# Mutating a nanobody against a mycobacterial CdiI domain protein

The target was a CdiI immunity protein domain-containing protein from Mycobacteriaceae.

Target sequence: MNDGSVSRELYQFLATNFHQDWDLEADDWQGIVDNYVDEDPTPAPLLRLAEQIDELRKSRPEPQLKEFLVRQVGVHYGPAPLTYDEWLKEVANRFRGRVAEAGPGITPPQV

Starting nanobody, numbered sequentially rather than by an antibody scheme: EVQLVESGGGLVQPGRSLTLSCAASGFPASDYVTGWYRQAPGKQRELVAAIQGRITAYADSVKGRFTISRDNAKNSIYLQMNSLRPEDTALYYCARRDEDEGGTLTDYWGQGTQVTVSS

This is the structural model for those sequences.
């Protein structure tokens, strides 16, 4: 359930991609992010997700952030030895990095 | 008395390697989350790498280039830095995380060792 301080888009991203079977989809969280980007590399939604992640990190100190992610969103990825704050910072950085690699005017890859 | 003493920093050319060392005393490093952080001028301190038990994690910007390790016999934590870039220039800190306190800001830090990557 969304508590009103996180967007539905960010909630859906976290809940859908870091569920209890997340490691069947990729070897690590970087793989999860890469798969998500590859499905639709459109820059604006990816940059919006990165900004929303930063807003979530700012709104909650680590114990409350952990509680929200684990119990309310249902994130089953364990970031230890990183904190959840440190891990989410890296996720946002990876979204921004993937957009920068693609450059302006991203065109869907040929099938 | 918890102490963390970093060494091994220096001036190196881009593409070269350095190994940082952190001598821990007053606690067994194997029992804690320990790691390396860095701070460039005018920026906030940021994660580089962390280790807990046998599990390691890295900032995305250094993954594949840097390796954290621990030697339990020497009670020391290491950071092997390969393929160094100018943006790796920073003061590097060894830290122990106080994981038993939710939301605590009181980690233990060393004094730092300077790494400068410049041609």
């Amino acid at each position: 359930m969304n508590d009103g301080s996180v967007s539905r888009e960010l909630y859906q991203f976290l809940a859908t991609n870091f569920h209890q079977d997340w490691d069947l989809e990729a070897d690590d969280w970087q793989g999860i992010v890469d798969n998500y980007v590859d499905e639709d590399p459109t820059p604006a939604p990816l940059l919006r997700l990165a900004e929303q992640i930063d807003e979530l990190r700012k709104s909650r100190p680590e114990p409350q952030l952990k509680e929200f992610l684990v119990r309310q969103v249902g994130v089953h990825y364990g970031p230890a030895p990183l904190t959840y704050d440190e891990w989410l910072k890296e996720v946002a950085n990876r979204f921004r990095g993937r957009v920068a690699e693609a450059g302006p005017g991203i065109t869907p890859p040929q099938v | 008395e918890v102490q963390l003493v970093e060494s091994g920093g220096g001036l190196v050319q881009p593409g070269r390697s350095l190994t940082l060392s952190c001598a821990a005393s007053g606690f067994p490093a194997s029992d804690y989350v320990t790691g390396w952080y860095r701070q460039a001028p005018g920026k906030q301190r940021e994660l580089v790498a962390a280790i807990q038990g046998r599990i390691t994690a890295y900032a995305d910007s250094v993954k594949g280039r840097f390796t954290i390790s621990r030697d339990n016999a020497k009670n020391s934590i290491y950071l092997q830095m390969n393929s160094l870039r100018p943006e790796d220039t920073a003061l590097y800190y060894c830290a122990r995380r106080d994981e038993d306190e939710g939301g605590t800001l009181t980690d233990y830090w060393g004094q730092g060792t300077q790494v400068t990557v410049s041609s």

All structures and effects on binding were computed with a model, not measured.

## Mutant 1: I51P, I55T, A59K, R97Q

The starting nanobody, as the first template, received I51P, I55T and A59K in CDR2 and R97Q in CDR3. I55 had rested against target P81, while I51 and A59 grazed target P81 and E90, respectively. R97 had leaned on target T83 and formed a salt bridge with target E86.

The set was expected to hurt binding severely, and the model could not place the mutant reliably. Losing the arginine's charge or forcing proline into CDR2 might have been responsible, but the effects could not be separated.

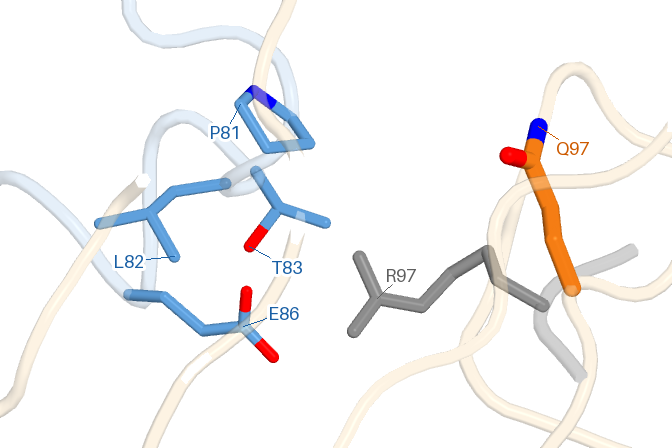
R97Q laid onto the template's pose, with the old side chain gray, the new one orange, and target P81, L82, T83 and E86 blue. Throughout, dashed lines are the polar contacts of just the one model drawn; the text counts only contacts that most of the models share.

## Mutant 2: I51Y, I55M, T56I, G102V

I51Y, I55M and T56I changed three residues around target P81, of which only I55 had pressed against it. G102V replaced a glycine that brushed target P63.

A large loss of binding was expected, and no dependable complex emerged. Added bulk may have crowded the site, though there were no new contacts to confirm that.

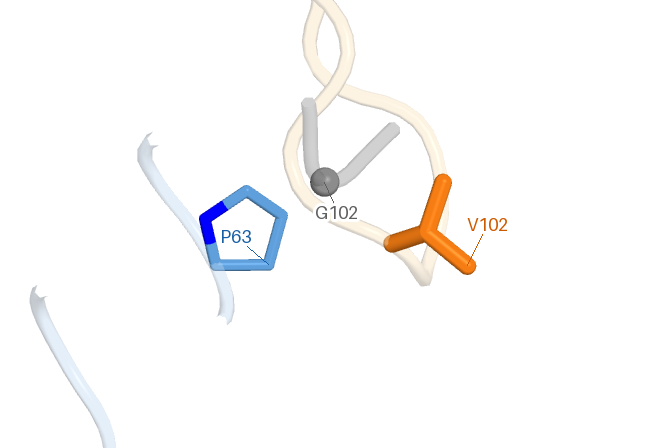
G102V beside target P63, overlaid on the template's pose.

## Mutant 3: D107Y

D107Y put tyrosine in place of a CDR3 aspartate that had made no lasting contact with the target.

This mutation was expected to help binding greatly, and the mutant became the template. Y107 itself only grazed target T83 and E86, but binder L105 now packed against target E62 and T83. The benefit may therefore have been partly indirect, with the ring settling CDR3 against the surface. Removing a negative charge near target E86 could also have contributed.

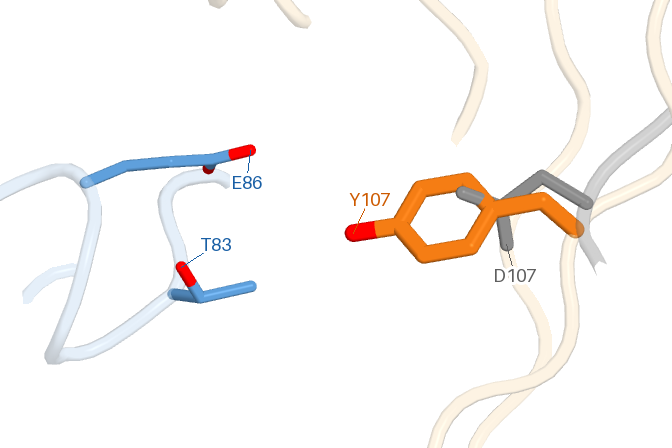
D107Y with target T83 and E86.

## Mutant 4: A50I, Q52Y, T104E, L105K

A50I and Q52Y altered an alanine packed against target P81 and a glutamine that skimmed target A80 and P81. T104E changed a light contact with target P63, and L105K replaced the leucine lying on target E62 and T83.

Together they were expected to hurt badly, leaving no trustworthy pose. Lysine might seem a good partner for target E62, but any such benefit did not rescue a combination that also enlarged two residues facing the proline.

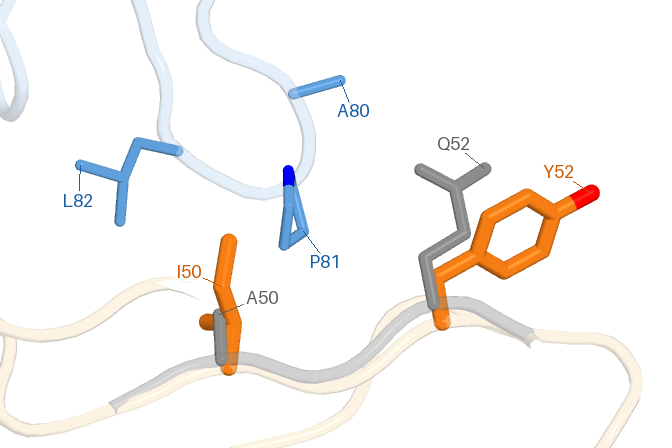
A50I and Q52Y on the template's pose, near target A80, P81 and L82.

## Mutant 5: R97Y

R97Y was made alone. In the template, the arginine hydrogen-bonded to the backbone of target P81 and lay against target T83.

The expected harm to binding was large. Yet Y97 kept both contacts, and target E86 gained packing from binder Y37 and a hydrogen bond from binder Y107, so the contacts did not explain the loss. One possibility was that this acidic neighborhood favored arginine's positive charge.

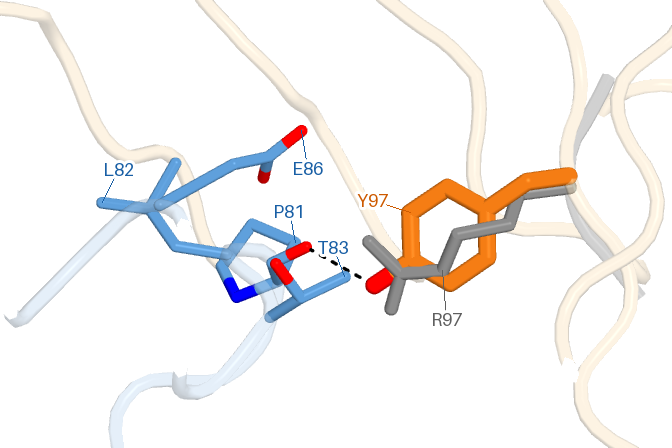
R97Y among target P81, L82, T83 and E86.

## Mutant 6: Y107N

Y107N exchanged the tyrosine that lightly touched target T83 and E86 for a smaller, neutral amide.

This was expected to hurt, so tyrosine stayed. N107 made no persistent target contact, although binder Y37 gained packing against target E86. Since asparagine is also uncharged, the tyrosine probably offered something beyond removal of the original aspartate's charge.

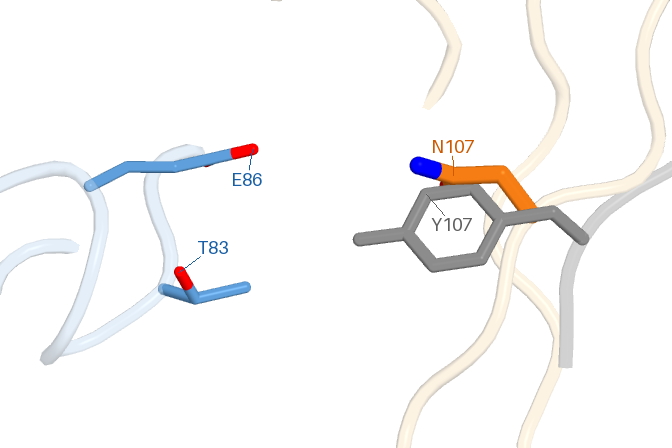
Y107N next to target T83 and E86.

## Mutant 7: A50S, I55F, A57V, G103F

A50S, I55F and A57V changed three side chains packed around target P81, with A57 also meeting target L82. G103F replaced a glycine in glancing contact with target P63.

Binding was expected to suffer heavily, and the nanobody's position became uncertain. Two new rings and a branched residue at 57 may have needed more room than the interface offered.

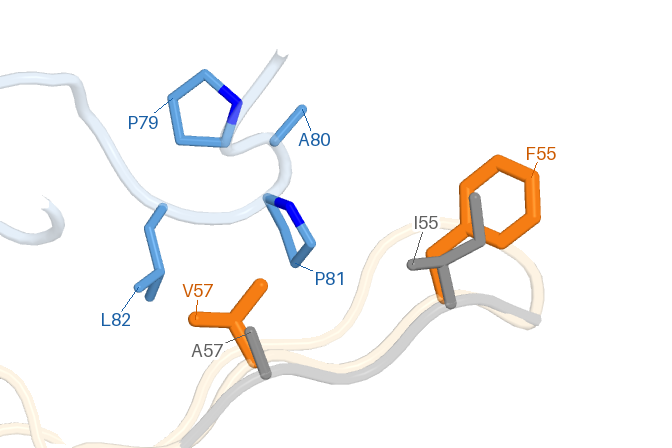
A57V and I55F superposed on the template's pose, with target P79, A80, P81 and L82.

## Mutant 8: V33T

In CDR1, V33T replaced a valine that only just reached target P81 in the template.

The swap was expected to make little difference and was not kept. T33 touched the proline just as lightly. Threonine has nearly the shape of valine, and so marginal a contact apparently tolerated the hydroxyl.

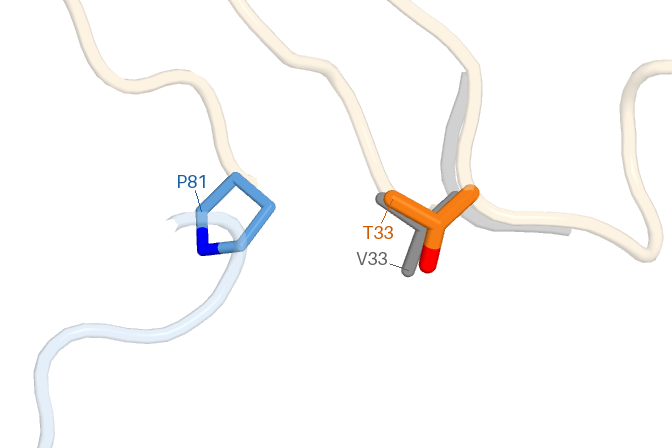
V33T beside target P81.

## Mutant 9: V33K, A50K, R97K, G103R

V33K, A50K, R97K and G103R placed basic residues across all three CDRs. V33 had grazed target P81, A50 had packed against it, and R97 had bonded to its backbone while resting on target T83. G103 had skimmed target P63.

The combination was expected to hurt severely, and the model found no convincing arrangement. Despite the acidic target residues nearby, a proline ring offers no partner for a charge, so lysine at 50 was a plausible liability.

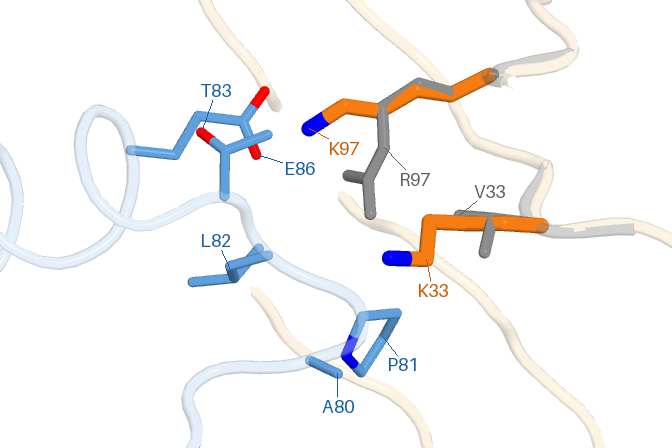
R97K and V33K on the template's pose, with target A80 to T83 and E86.

## Mutant 10: A50I, A59Y, E99R, G102V

A50I enlarged the alanine against target P81, and E99R reversed a charge that formed a salt bridge with target K66. A59Y and G102V altered faint contacts with target E90 and P63, respectively.

Here the expectation was a steep drop in binding, with no reliable pose to inspect. Repulsion from the target lysine and crowding at the proline were both reasonable suspects.

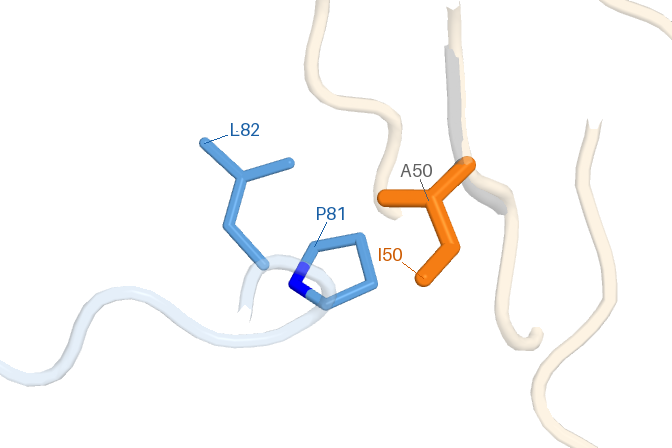
A50I near target P81 and L82, laid onto the template's pose.

## Mutant 11: Q52V, I55W, R97L, T104W

This mutant combined Q52V, I55W, R97L and T104W. Q52 had brushed target A80 and P81, I55 had lain on that proline, R97 had held its backbone and target T83, and T104 had grazed target P63.

These mutations were expected to do great harm, and the complex could not be modelled with confidence. Leucine's side chain cannot hydrogen-bond as arginine's does, and the tryptophans may have been hard to accommodate.

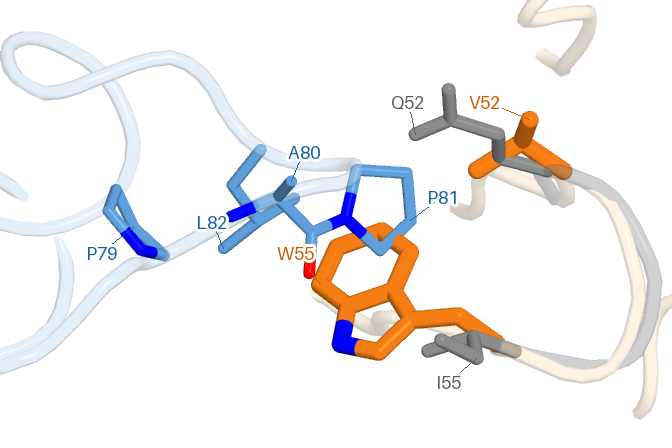
I55W and Q52V overlaid on the template's pose beside target P79 to L82.

## Mutant 12: I51V, R97Y, L105M, Y107N

I51V trimmed a marginal contact with target P81. R97Y, L105M and Y107N changed three residues around target T83, which had also reached target P81, E62 and E86, respectively.

The set was expected to hurt greatly and gave no credible pose. R97Y and Y107N had each been unfavorable alone and probably contributed, leaving the two conservative swaps hard to judge.

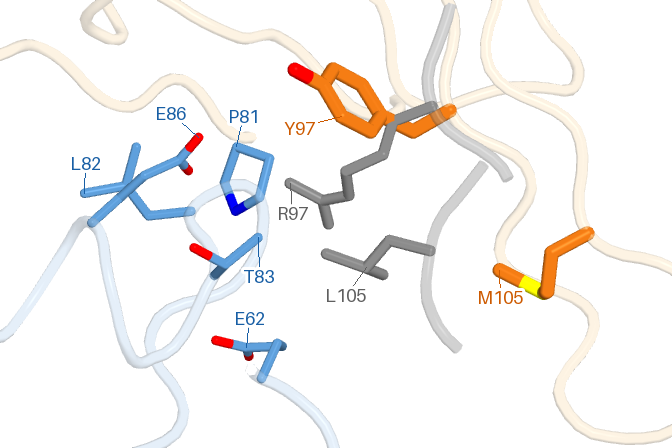
R97Y and L105M on the template's pose, with target E62, P81, L82, T83 and E86.

## Mutant 13: P28T, A29L, I55G, E101D

I55G removed a side chain that packed against target P81. P28T, A29L and E101D changed binder residues with no steady hold on the target.

Binding was expected to stay about the same, and the template was retained. G55 only grazed the proline, and the other three remained out of contact. Unless those mutations compensated, the isoleucine's packing had been worth little.

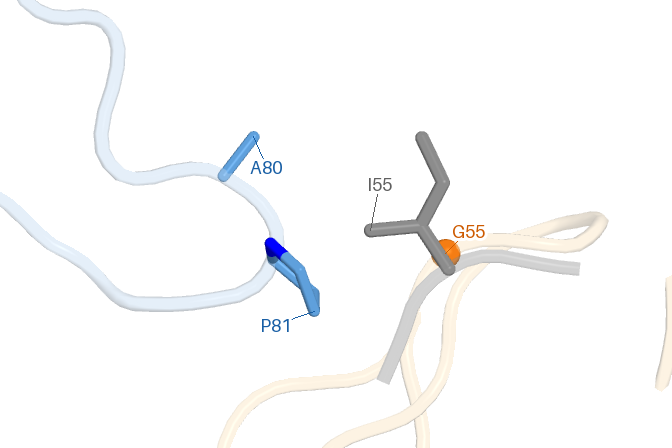
I55G with target A80 and P81.

## Mutant 14: I55W, R97K, E99W, L105R

I55W and R97K changed two partners of target P81, the arginine also touching target T83. E99W removed the salt bridge to target K66, and L105R replaced the leucine against target E62 and T83.

Severe harm to binding was expected, and no pose was dependable. Keeping a positive charge at 97 was not enough in this company, perhaps because several CDR3 contacts were disturbed at once.

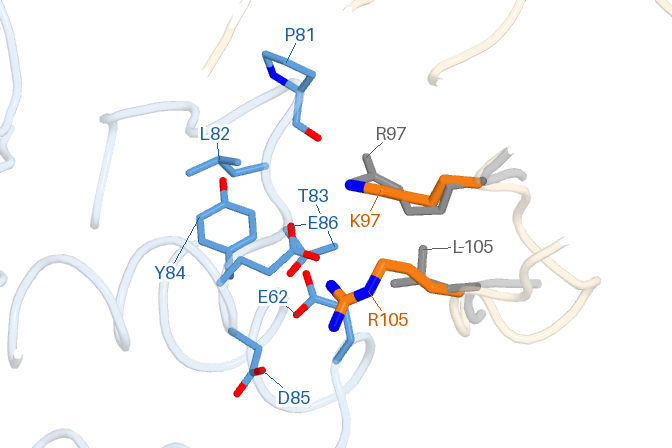
R97K and L105R laid onto the template's pose, with target E62 and P81 to E86.

## Mutant 15: P28T, T34S, T104D, L105V

P28T and T34S altered CDR1 residues without stable target contacts. T104D changed a threonine that brushed target P63, and L105V shortened the leucine lying on target E62 and T83.

Overall, they were expected neither to help nor to hurt, and none was carried forward from this mutant. D104 still brushed target P63, while V105 kept only the packing against target E62. Binder Y37 gained packing and Y107 a hydrogen bond with target E86, which may have offset the valine's shorter reach.

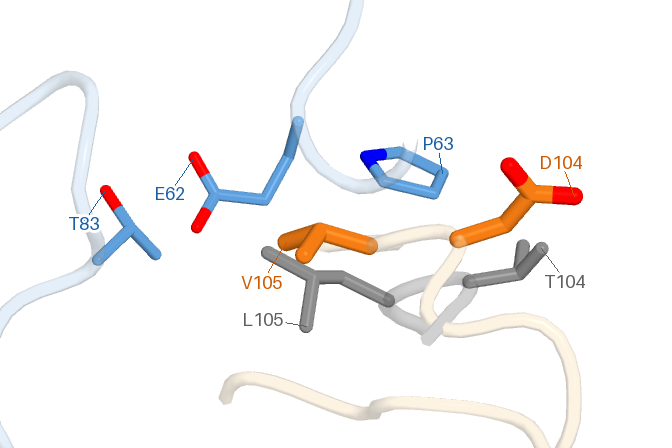
L105V and T104D with target E62, P63 and T83.

## Mutant 16: A57F

A57F put a phenyl ring on the CDR2 alanine that nestled against target P81 and L82.

This single change was expected to hurt badly. F57 kept both contacts and reached target E90, while binder Q52 packed against target P81 and binder Y107 bonded to target E86. However, framework D60 lost its packing against target W29 and its backbone hydrogen bond with target E90. The ring seemed to act as a wedge, gaining local contacts at the expense of a more valuable framework patch.

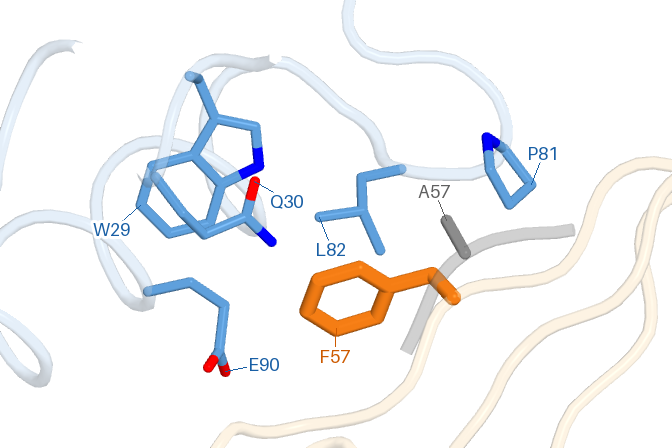
A57F with target W29, Q30, P81, L82 and E90.

## Mutant 17: R97Y, G102L, G103F, L105P

R97Y, G102L, G103F and L105P all fell in CDR3. R97 had engaged target P81 and T83, both glycines had skimmed target P63, and L105 had rested on target E62 and T83.

Binding was expected to fall sharply, and the model settled on no clear pose. R97Y alone had been very damaging, and replacing two glycines while adding a proline may also have distorted the loop.

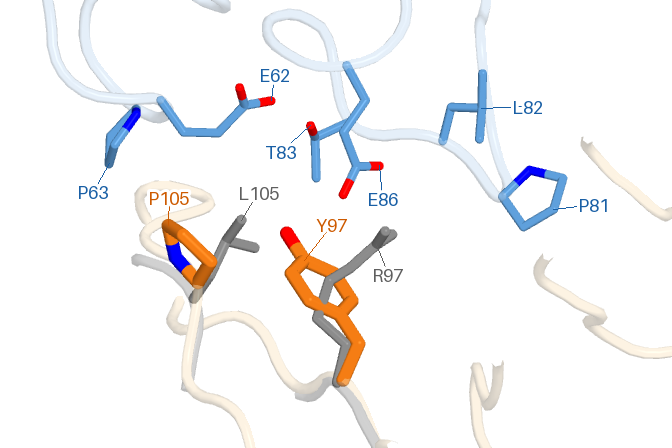
R97Y and L105P on the template's pose, near target E62, P63, P81, T83 and E86.

## Mutant 18: Q52F, A57I, A59F, Y107F

A57I enlarged the alanine against target P81 and L82. Q52F, A59F and Y107F put phenylalanine at three light contacts: Q52 with target A80 and P81, A59 with target E90, and Y107 with target T83 and E86.

This more hydrophobic surface was expected to hurt greatly, and it could not be placed with confidence. Crowding at 57 would agree with A57F, although the isoleucine was never tested alone.

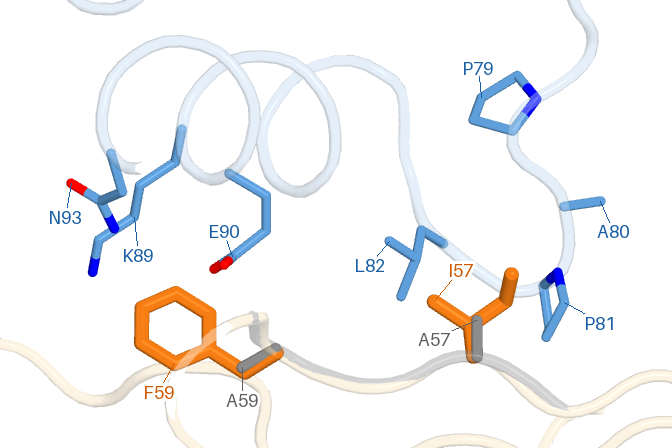
A57I and A59F overlaid on the template's pose, with target P79 to L82, K89, E90 and N93.

## Mutant 19: D31E, I55Q, T104D, T106S

I55Q replaced the isoleucine against target P81, and T104D the threonine that grazed target P63. D31E and T106S changed residues with no lasting target contact.

The combination was expected to help, and it became the template. Q55 lightly touched target A80 and P81, D104 still grazed target P63, and E31 and S106 stayed out of contact. These contacts did not account for the gain. A polar residue may have suited the interface edge at 55, but no single mutation could be credited.

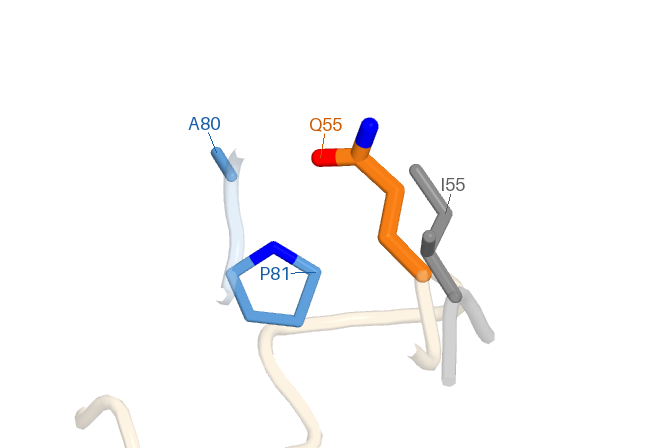
I55Q beside target A80 and P81.

## The resulting nanobody and what the target favored

The best design was mutant 19, which carried D31E, I55Q, T104D, T106S and D107Y. It was predicted to bind far better than the starting nanobody, with a confidently modelled interface.

Final sequence: EVQLVESGGGLVQPGRSLTLSCAASGFPASEYVTGWYRQAPGKQRELVAAIQGRQTAYADSVKGRFTISRDNAKNSIYLQMNSLRPEDTALYYCARRDEDEGGDLSYYWGQGTQVTVSS

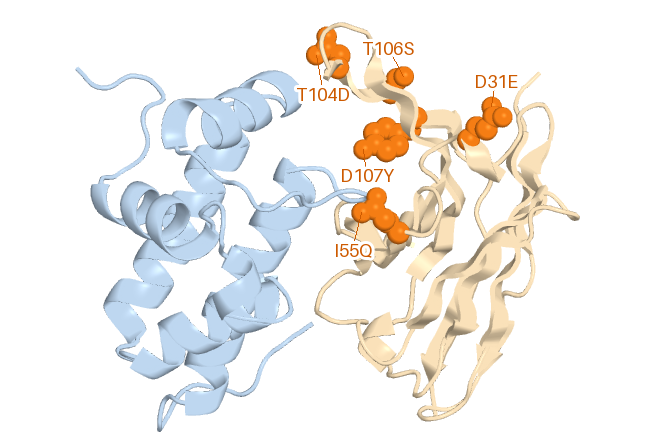
The whole final complex, with the target pale blue, the binder pale orange and side chains that differ from the start as orange spheres.

The predictions favored a close fit around the target's A80 to T83 loop, with small side chains at binder positions 50 and 57 against target P81. The evidence was direct for A57 but only suggestive for A50, which was never mutated alone. In CDR3 they favored arginine at 97, which in the final model bonded to the backbone of target P81, lay on target T83 and paired with target E86. Tyrosine was preferred at 107 despite its slight contact, and an aliphatic residue at 105 covered target E62, with valine tolerated in one combination.

The framework carried much of the remaining interface. Binder Y37 hydrogen-bonded to target E86, and binder L47 packed against target L82 and E86. Binder D60 met target W29, Q30 and E90 and formed a salt bridge with target R94, while binder K63 paired with target D28 and bonded to target Q30. None of these was mutated, so the case for keeping them rested mainly on their contacts.

The predictions left room for modest or polar replacements at binder positions 33, 55 and 104. They went against bulk at 57, tyrosine at 97, and combinations that loaded the surface facing target P81 with large or charged side chains. Extra contacts were no guarantee of better predicted binding, and the favored designs kept the small CDR2 residues, the arginine and the framework patch in place together.